One glutamate stands out on the target, a PepSY domain-containing protein from Paracoccus yeei. It sits on a loop following an acidic helix, and the starting nanobody reaches it with framework and CDR residues alike. All structures and outcomes here come from computation, and none has been measured.

Target sequence: MKRILLASTLIAFGAPAFADTDPTADQVAKIDEALAAMTCEVDADNIDVENDGSFDLDDVICADGQYDIKLNADFTEKERRKE

Starting nanobody: QVQLQESGGGLVQPGGSLRLSCAASGRTGGIYRASWFRQAPGKEREFVAVALYSSGRKFYADSVQGRFTVSRDDAKNTVYLQMNSLKPEDTAVYYCAIRILNGDGRLRQYWGQGTQVTVSS

Backbone model:
């Protein structure tokens, strides 16, 4: 919802892509690089793309345990919370 | 459908070496990323190492840097973790994970069932 999708009227009110919350393959690749440099990894299914282009990462596995991590749209770490 | 089988674990003395293997079967595309994790009793699963095939880069947890090496054999669809200078702190179940691009354009991660590594005198 998803939707997305049919003869629906395209409205140019600047809505960020009503893209589902799933990242593109390119976004996943960039998230993988950023996380690997932090010695962390996330399952692609646990990545949500937010309306502002930031990323919510659930159940991130790092060298010192598991976290929820938020990344900025430029793939830098915004915050990390122990879970 | 993709299945991973880890092997190569066992009991080893401190200072010893083991090579873990992670063989992928049923796979039809290229491995996008291969990684290793470990989980000791009573602890959370933790990152050990990753090979990112899109960039060719590899990363290691600080606790294993210089002792462990990730590699692969494309002809065998197998990823390896070479573990040298093993310490009792390396005792854990080791899991491999690979990420493959599915036919629907999505990246999917698959996990092995784990192989036990015990480092004890």
């Amino acid at each position: 919802m998803k939707r997305i999708l049919l003869a629906s009227t395209l409205i140019a009110f600047g809505a960020p892509a009503f893209a589902d919350t799933d990242p593109t393959a390119d976004q996943v690749a960039k998230i993988d690089e950023a996380l690997a440099a932090m010695t962390c990894e996330v399952d692609a299914d646990n990545i949500d793309v937010e309306n502002d282009g930031s990323f919510d990462l659930d159940d991130v596995i790092c060298a010192d345990g598991q976290y929820d991590i938020k990344l900025n749209a430029d793939f830098t770490e915004k915050e990390r919370r122990k879970e | 459908q993709v299945q991973l089988q880890e092997s190569g674990g066992g009991l080893v003395q401190p200072g010893g070496s083991l090579r873990l293997s992670c063989a992928a079967s049923g796979r039809t595309g290229g491995i996008y990323r291969a990684s290793w994790f470990r989980q000791a009793p009573g602890k959370e699963r933790e990152f050990v190492a990753v090979a990112l095939y899109s960039s060719g880069r590899k990363f290691y947890a600080d606790s294993v840097q210089g002792r462990f090496t990730v590699s692969r054999d494309d002809a065998k669809n197998t990823v390896y973790l070479q573990m040298n200078s093993l310490k009792p702190e390396d005792t854990a179940v080791y899991y491999c994970a690979i990420r493959i691009l599915n036919g629907d354009g999505r990246l999917r991660q698959y996990w092995g069932q784990g192989t036990q590594v015990t480092v004890s005198s």

Numbering runs sequentially along each chain, with no antibody scheme, making that glutamate Glu41. Every replacement is in the binder and is made on the current lead, initially the starting nanobody.

Problem: S55K+R57L, in CDR2, leaves predicted binding about the same. True or false?

Solution: False; the variant is predicted to bind worse. Binder Ser55 hydrogen-bonds to target Glu33, and Arg57 forms a salt bridge with it. Lys55 supplies a new bridge, but Leu57 only grazes the glutamate and binder Leu52 loses target Asp32. Neither replacement can be blamed alone.

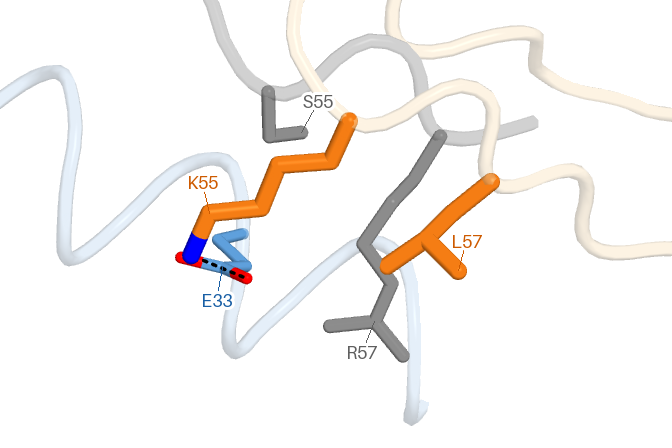
S55K+R57L beside target Glu33, with old side chains gray, new ones orange and target residues blue. Only one of the repeated predictions is pictured each time, with dashes for its possible hydrogen bonds; only those that persist from model to model count as bonds in the text.

Problem: Is F59L, in CDR2, harmful or helpful?

Solution: Very harmful, the prediction says. Binder Phe59 covers Ala36 and Ala37 on the target helix, whereas leucine reaches only Ala36. A broad ring probably suits the flat surface these alanines offer.

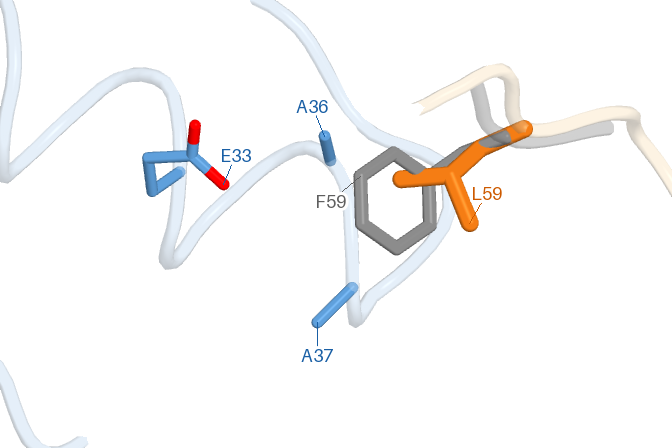
F59L with target Glu33, Ala36 and Ala37.

Problem: Gain, loss or no change from F59G?

Solution: A large predicted loss. Glycine has no side chain to cover the two target alanines, and the complex cannot be modelled reliably. This again suggests that the ring matters.

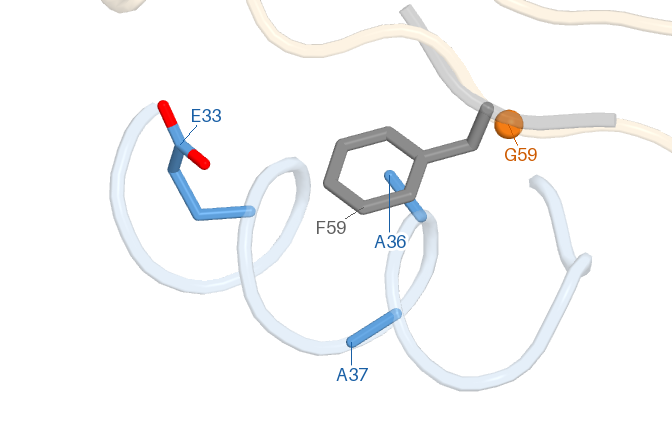
F59G with target Glu33, Ala36 and Ala37.

Problem: Can L52H, in CDR2, out-bind the current lead?

Solution: No, it is predicted to fall far short. Binder Leu52 rests against target Asp32 and Glu33, while the histidine variant finds no dependable placement. A polar ring may be a poor substitute for nonpolar packing, even beside acids.

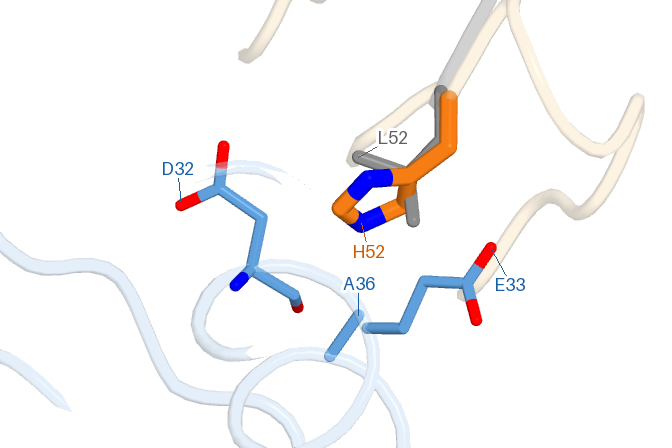
L52H with target Asp32, Glu33 and Ala36.

Problem: S35I+S55R, spanning CDR1 and CDR2, matches the current lead in predicted binding. True or false?

Solution: False; it is expected to bind far worse. Binder Arg55 turns a hydrogen bond with target Glu33 into a salt bridge, but Ile35 merely touches target Glu41, which serine hydrogen-bonded. The missing hydroxyl is a plausible cause, though this step does not isolate it.

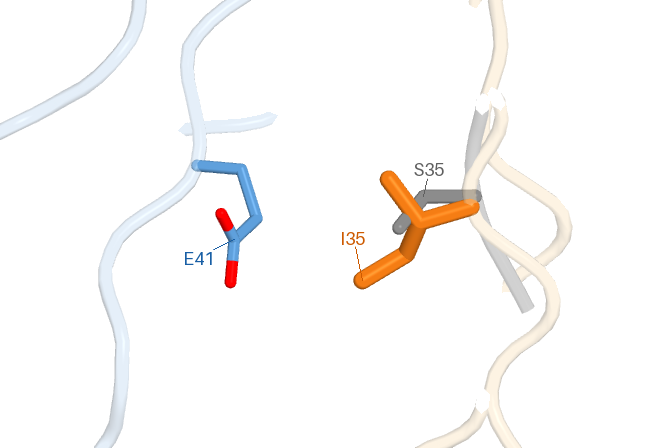
S35I, one replacement of the pair, with target Glu41.

Problem: Does L52W help or harm?

Solution: It does great harm in the model. Tryptophan keeps leucine's contacts with target Asp32 and Glu33 and adds Ala36. However, binder Phe47 loses target Cys40 and Glu41, and Ser55 loses its hydrogen bond. The double ring may be bulky enough to unsettle its neighbors.

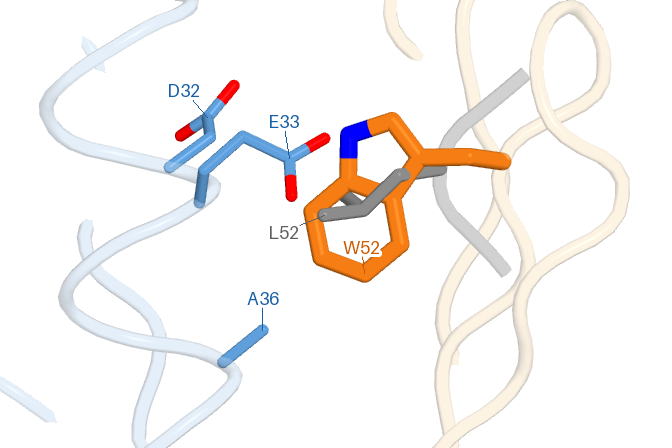
L52W with target Asp32, Glu33 and Ala36.

Problem: Gain, loss or no change from S35Y+L107Y?

Solution: A heavy computed loss. Binder Ser35 bonds to target Glu41, and Leu107 in CDR3 leans on target Val28. With tyrosine at both positions, no trustworthy complex emerges. Crowding is plausible, but either ring could be responsible.

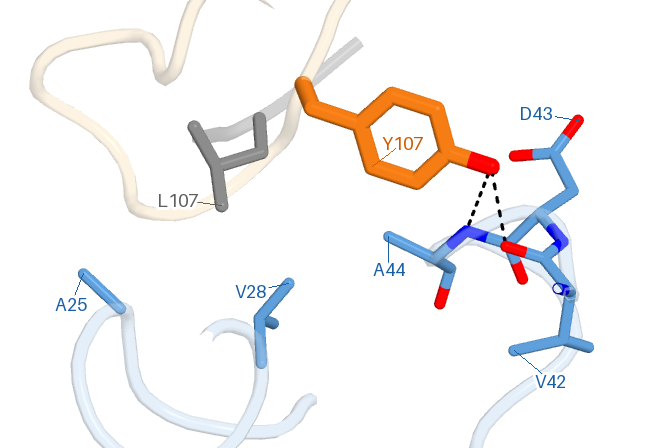
L107Y, one replacement of the pair, with target Ala25, Val28, Val42, Asp43 and Ala44.

Problem: Can R99K, in CDR3, out-bind the current lead?

Solution: Yes, it is predicted to, and it becomes the current lead. Lysine keeps arginine's salt bridge to target Asp32 and hydrogen bond to the Val42 backbone, and it packs against Asp32 and Glu41 in place of Ala44. Binder Tyr32 and Arg33 also gain hydrogen bonds, although Leu52 and Phe47 lose some packing. The smaller charged tip may fit better between helix and loop.

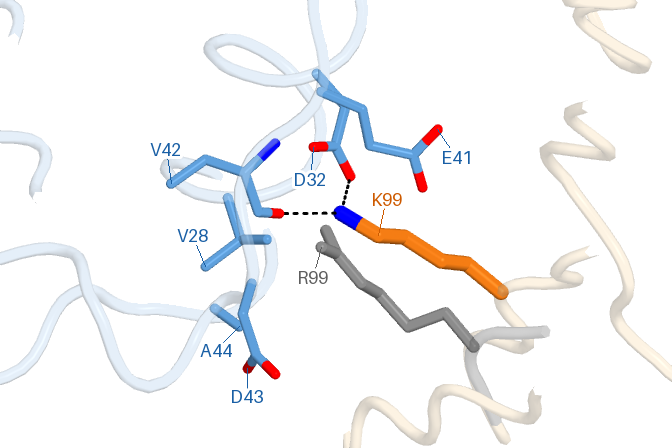
R99K with target Val28, Asp32, Glu41, Val42 and Ala44.

Problem: The S35N variant and the current lead are predicted to bind about equally. True or false?

Solution: False; the variant is modelled as far weaker. Asparagine touches target Glu41 without reproducing serine's hydrogen bond, and binder Arg33 and Lys99 stop packing on that glutamate. Polarity alone seems insufficient without the right size and geometry.

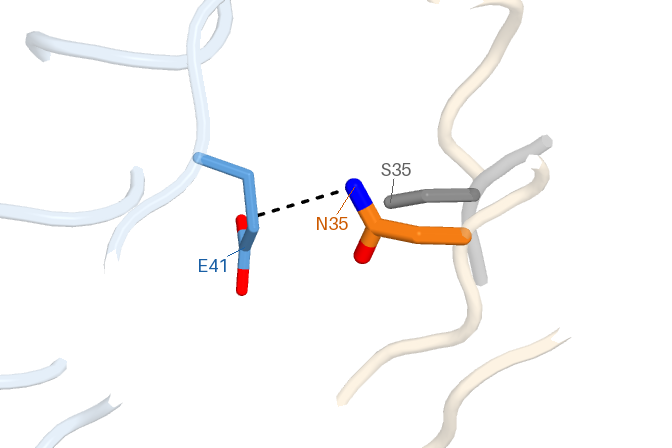
S35N with target Glu41.

Problem: Is S35G helpful or harmful?

Solution: Severely harmful, by prediction. Glycine gives up the hydrogen bond to target Glu41 and makes no lasting contact, while binder Lys99 again slips off the glutamate. Since shrinking the residue also costs so much, the serine hydroxyl itself appears important.

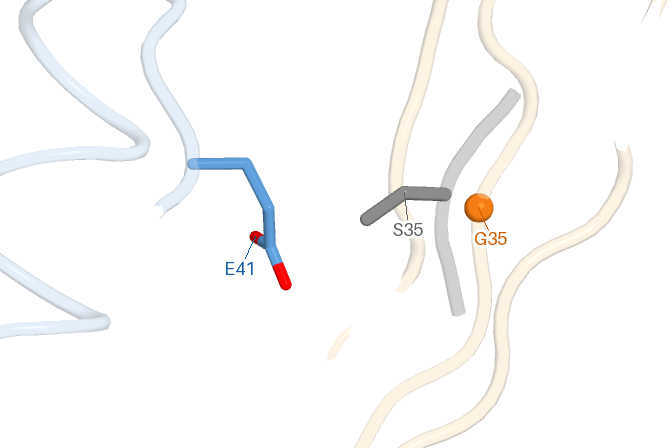
S35G with target Glu41.

Problem: Gain, loss or no change from R33L, in CDR1?

Solution: A predicted gain, making this the current lead. Binder Arg33 has a salt bridge to target Glu41 and hydrogen bonds to the backbone of Asp32 and Cys40. Leucine keeps only the packing on Asp32, while binder Leu52 regains target Glu33. The contacts do not readily explain the gain, but perhaps burying arginine costs more than its bonds repay.

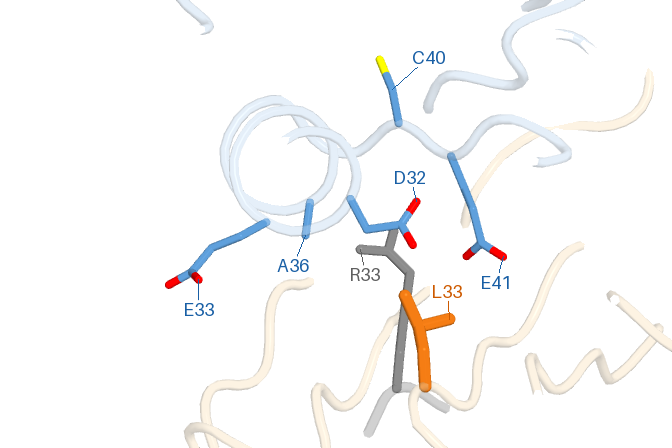
R33L with target Asp32, Glu33, Ala36, Cys40 and Glu41.

Problem: Can Y32T+L33M, both in CDR1, out-bind the current lead?

Solution: No, the prediction is a tie, so the lead stays. Binder Tyr32 only brushes the target helix in this comparison, and threonine has no stable contact. Met33 extends leucine's packing from target Asp32 to Glu41, with no net benefit for the pair.

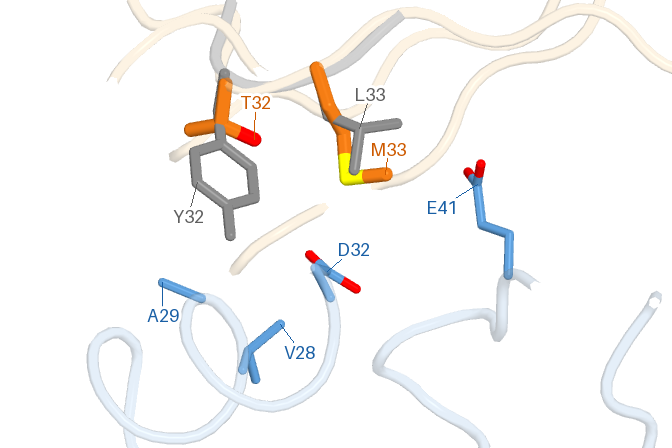
Y32T+L33M with target Val28, Ala29, Asp32 and Glu41.

Problem: K99Q+R106I, both in CDR3, leaves predicted binding about level. True or false?

Solution: False; predicted binding is far worse, and the variant cannot be placed with confidence. Binder Arg106 hardly reaches target Asp45, whereas Lys99 engages Asp32, Glu41 and Val42. Losing the lysine's charge is the likelier cause, although both positive charges go together.

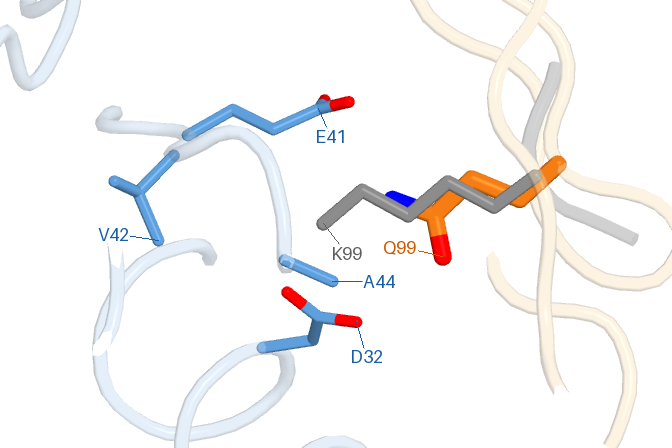
K99Q with target Asp32, Glu41, Val42 and Ala44, the variant laid onto the earlier design's pose.

Problem: Is Y32F harmful or helpful?

Solution: Strongly harmful, according to the model. Phenylalanine settles on target Ala29, where tyrosine only skims the helix, and binder Lys99 loses its packing on Glu41. Perhaps a ring here needs its hydroxyl beside target Asp32, but the contacts hardly explain so large a drop.

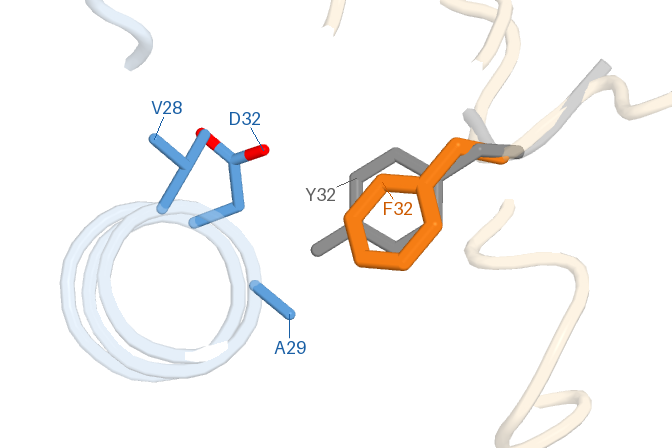
Y32F with target Val28, Ala29 and Asp32.

Problem: Gain, loss or no change from L52F+L107V?

Solution: A computed gain, and the pair joins the current lead. Binder Phe52 spreads over target Asp32, Glu33 and Ala36, where leucine touches only Glu33, though binder Val50 loses Ala36. Val107 keeps target Val28 and adds Ala44. Phenylalanine may offer coverage without tryptophan's bulk or histidine's polarity, but the credit belongs to the pair.

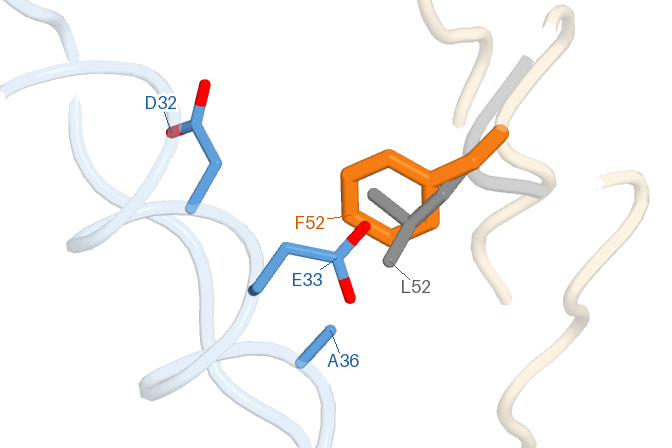
L52F, one replacement of the pair, with target Asp32, Glu33 and Ala36.

Problem: Can Q109S, in CDR3, out-bind the current lead?

Solution: No, it is expected to tie, and Gln109 stays. Serine still touches target Asp43 but exchanges glutamine's hydrogen bond to Glu41 for one to the Ala44 backbone. Binder Trp111 gains a bond to Asp43, so the changes may offset one another.

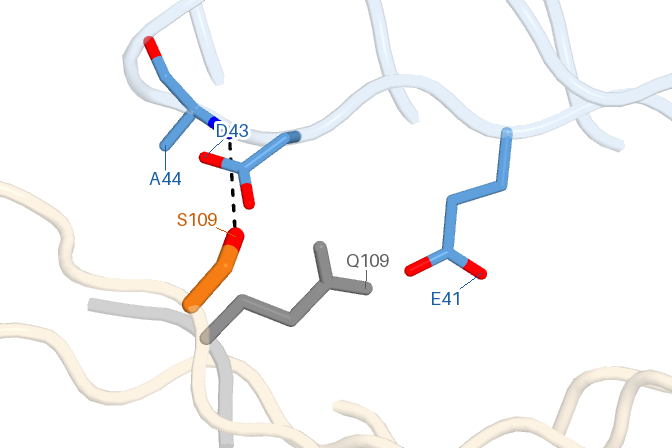
Q109S with target Glu41, Asp43 and Ala44.

Problem: The Y32R variant is predicted to bind about as well as the current lead. True or false?

Solution: False; it is predicted to be far weaker. In this lead, binder Tyr32 hydrogen-bonds to target Asp32. Arginine could in principle pair with that acid, yet no reliable arrangement results, leaving no contacts to explain why.

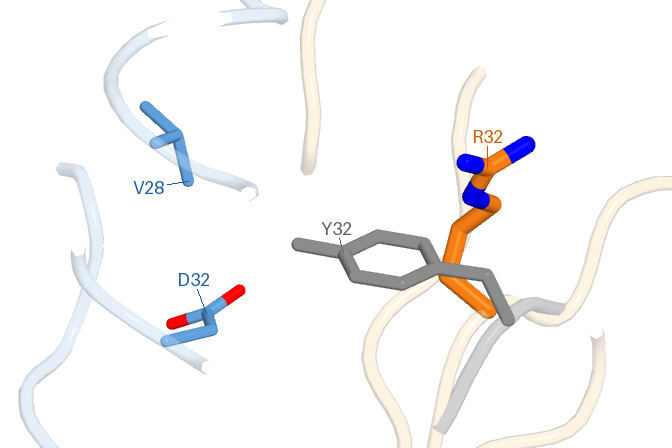
Y32R with target Val28 and Asp32, the variant laid onto the earlier design's pose.

Problem: Does R57V harm or help?

Solution: Neither, the model suggests, and Arg57 stays. Valine loses the salt bridge to target Glu33 and makes no persistent contact. The bridge seems dispensable in this lead, so its loss need not explain the earlier result with S55K+R57L.

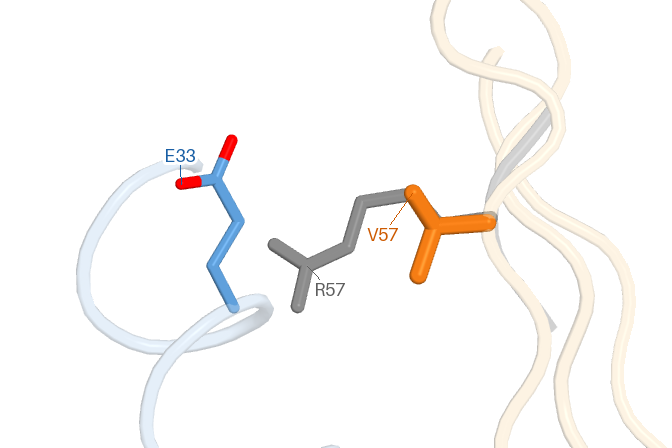
R57V with target Glu33.

Problem: Gain, loss or no change from Y32N?

Solution: No appreciable predicted change, so the lead stays. Asparagine drops tyrosine's hydrogen bond to target Asp32, while binder Val107 picks up target Ala25. That bond therefore looks optional: small polar residues seem tolerated here, unlike phenylalanine or arginine.

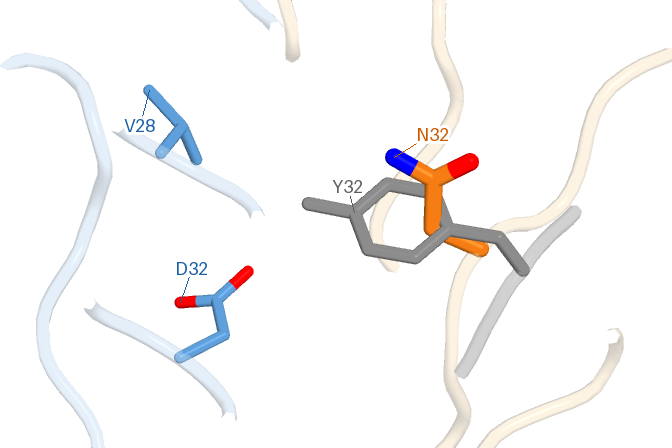
Y32N with target Val28 and Asp32.

The best design overall carries R33L+L52F+R99K+L107V. It is predicted to bind far better than the starting nanobody, with a confidently modelled interface.

Final nanobody: QVQLQESGGGLVQPGGSLRLSCAASGRTGGIYLASWFRQAPGKEREFVAVAFYSSGRKFYADSVQGRFTVSRDDAKNTVYLQMNSLKPEDTAVYYCAIKILNGDGRVRQYWGQGTQVTVSS

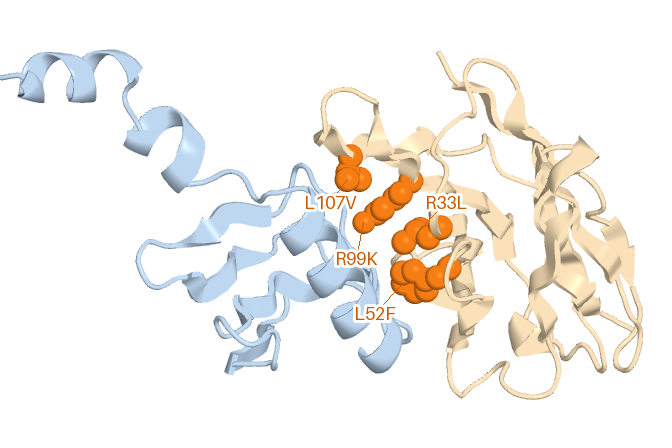
The whole final complex, with the target pale blue, the binder pale orange and side chains that differ from the start as orange spheres.

What does this target want from a binder? The predictions favor a few precise polar contacts: Ser35 bonding to target Glu41, and Lys99 linking target Asp32 with the Val42 backbone. Around them they favor nonpolar packing, with Phe59 over target Ala36 and Ala37, Leu33 against Asp32, and Phe52 on the helix together with Val107 on Val28 and Ala44. Binder framework residues Phe37, Glu44, Phe47 and Trp111 hold the target's strands and loops, though no step tests them.

Binder positions 57 and 109 appear more forgiving, and position 32 accepts tyrosine or a small polar residue. The predictions argue against replacing Ser35, shrinking Phe59, histidine or tryptophan at 52, phenylalanine or arginine at 32, and probably a neutral residue at 99. Acidic as the site is, they favor one well-placed lysine over offering a positive charge to every acid.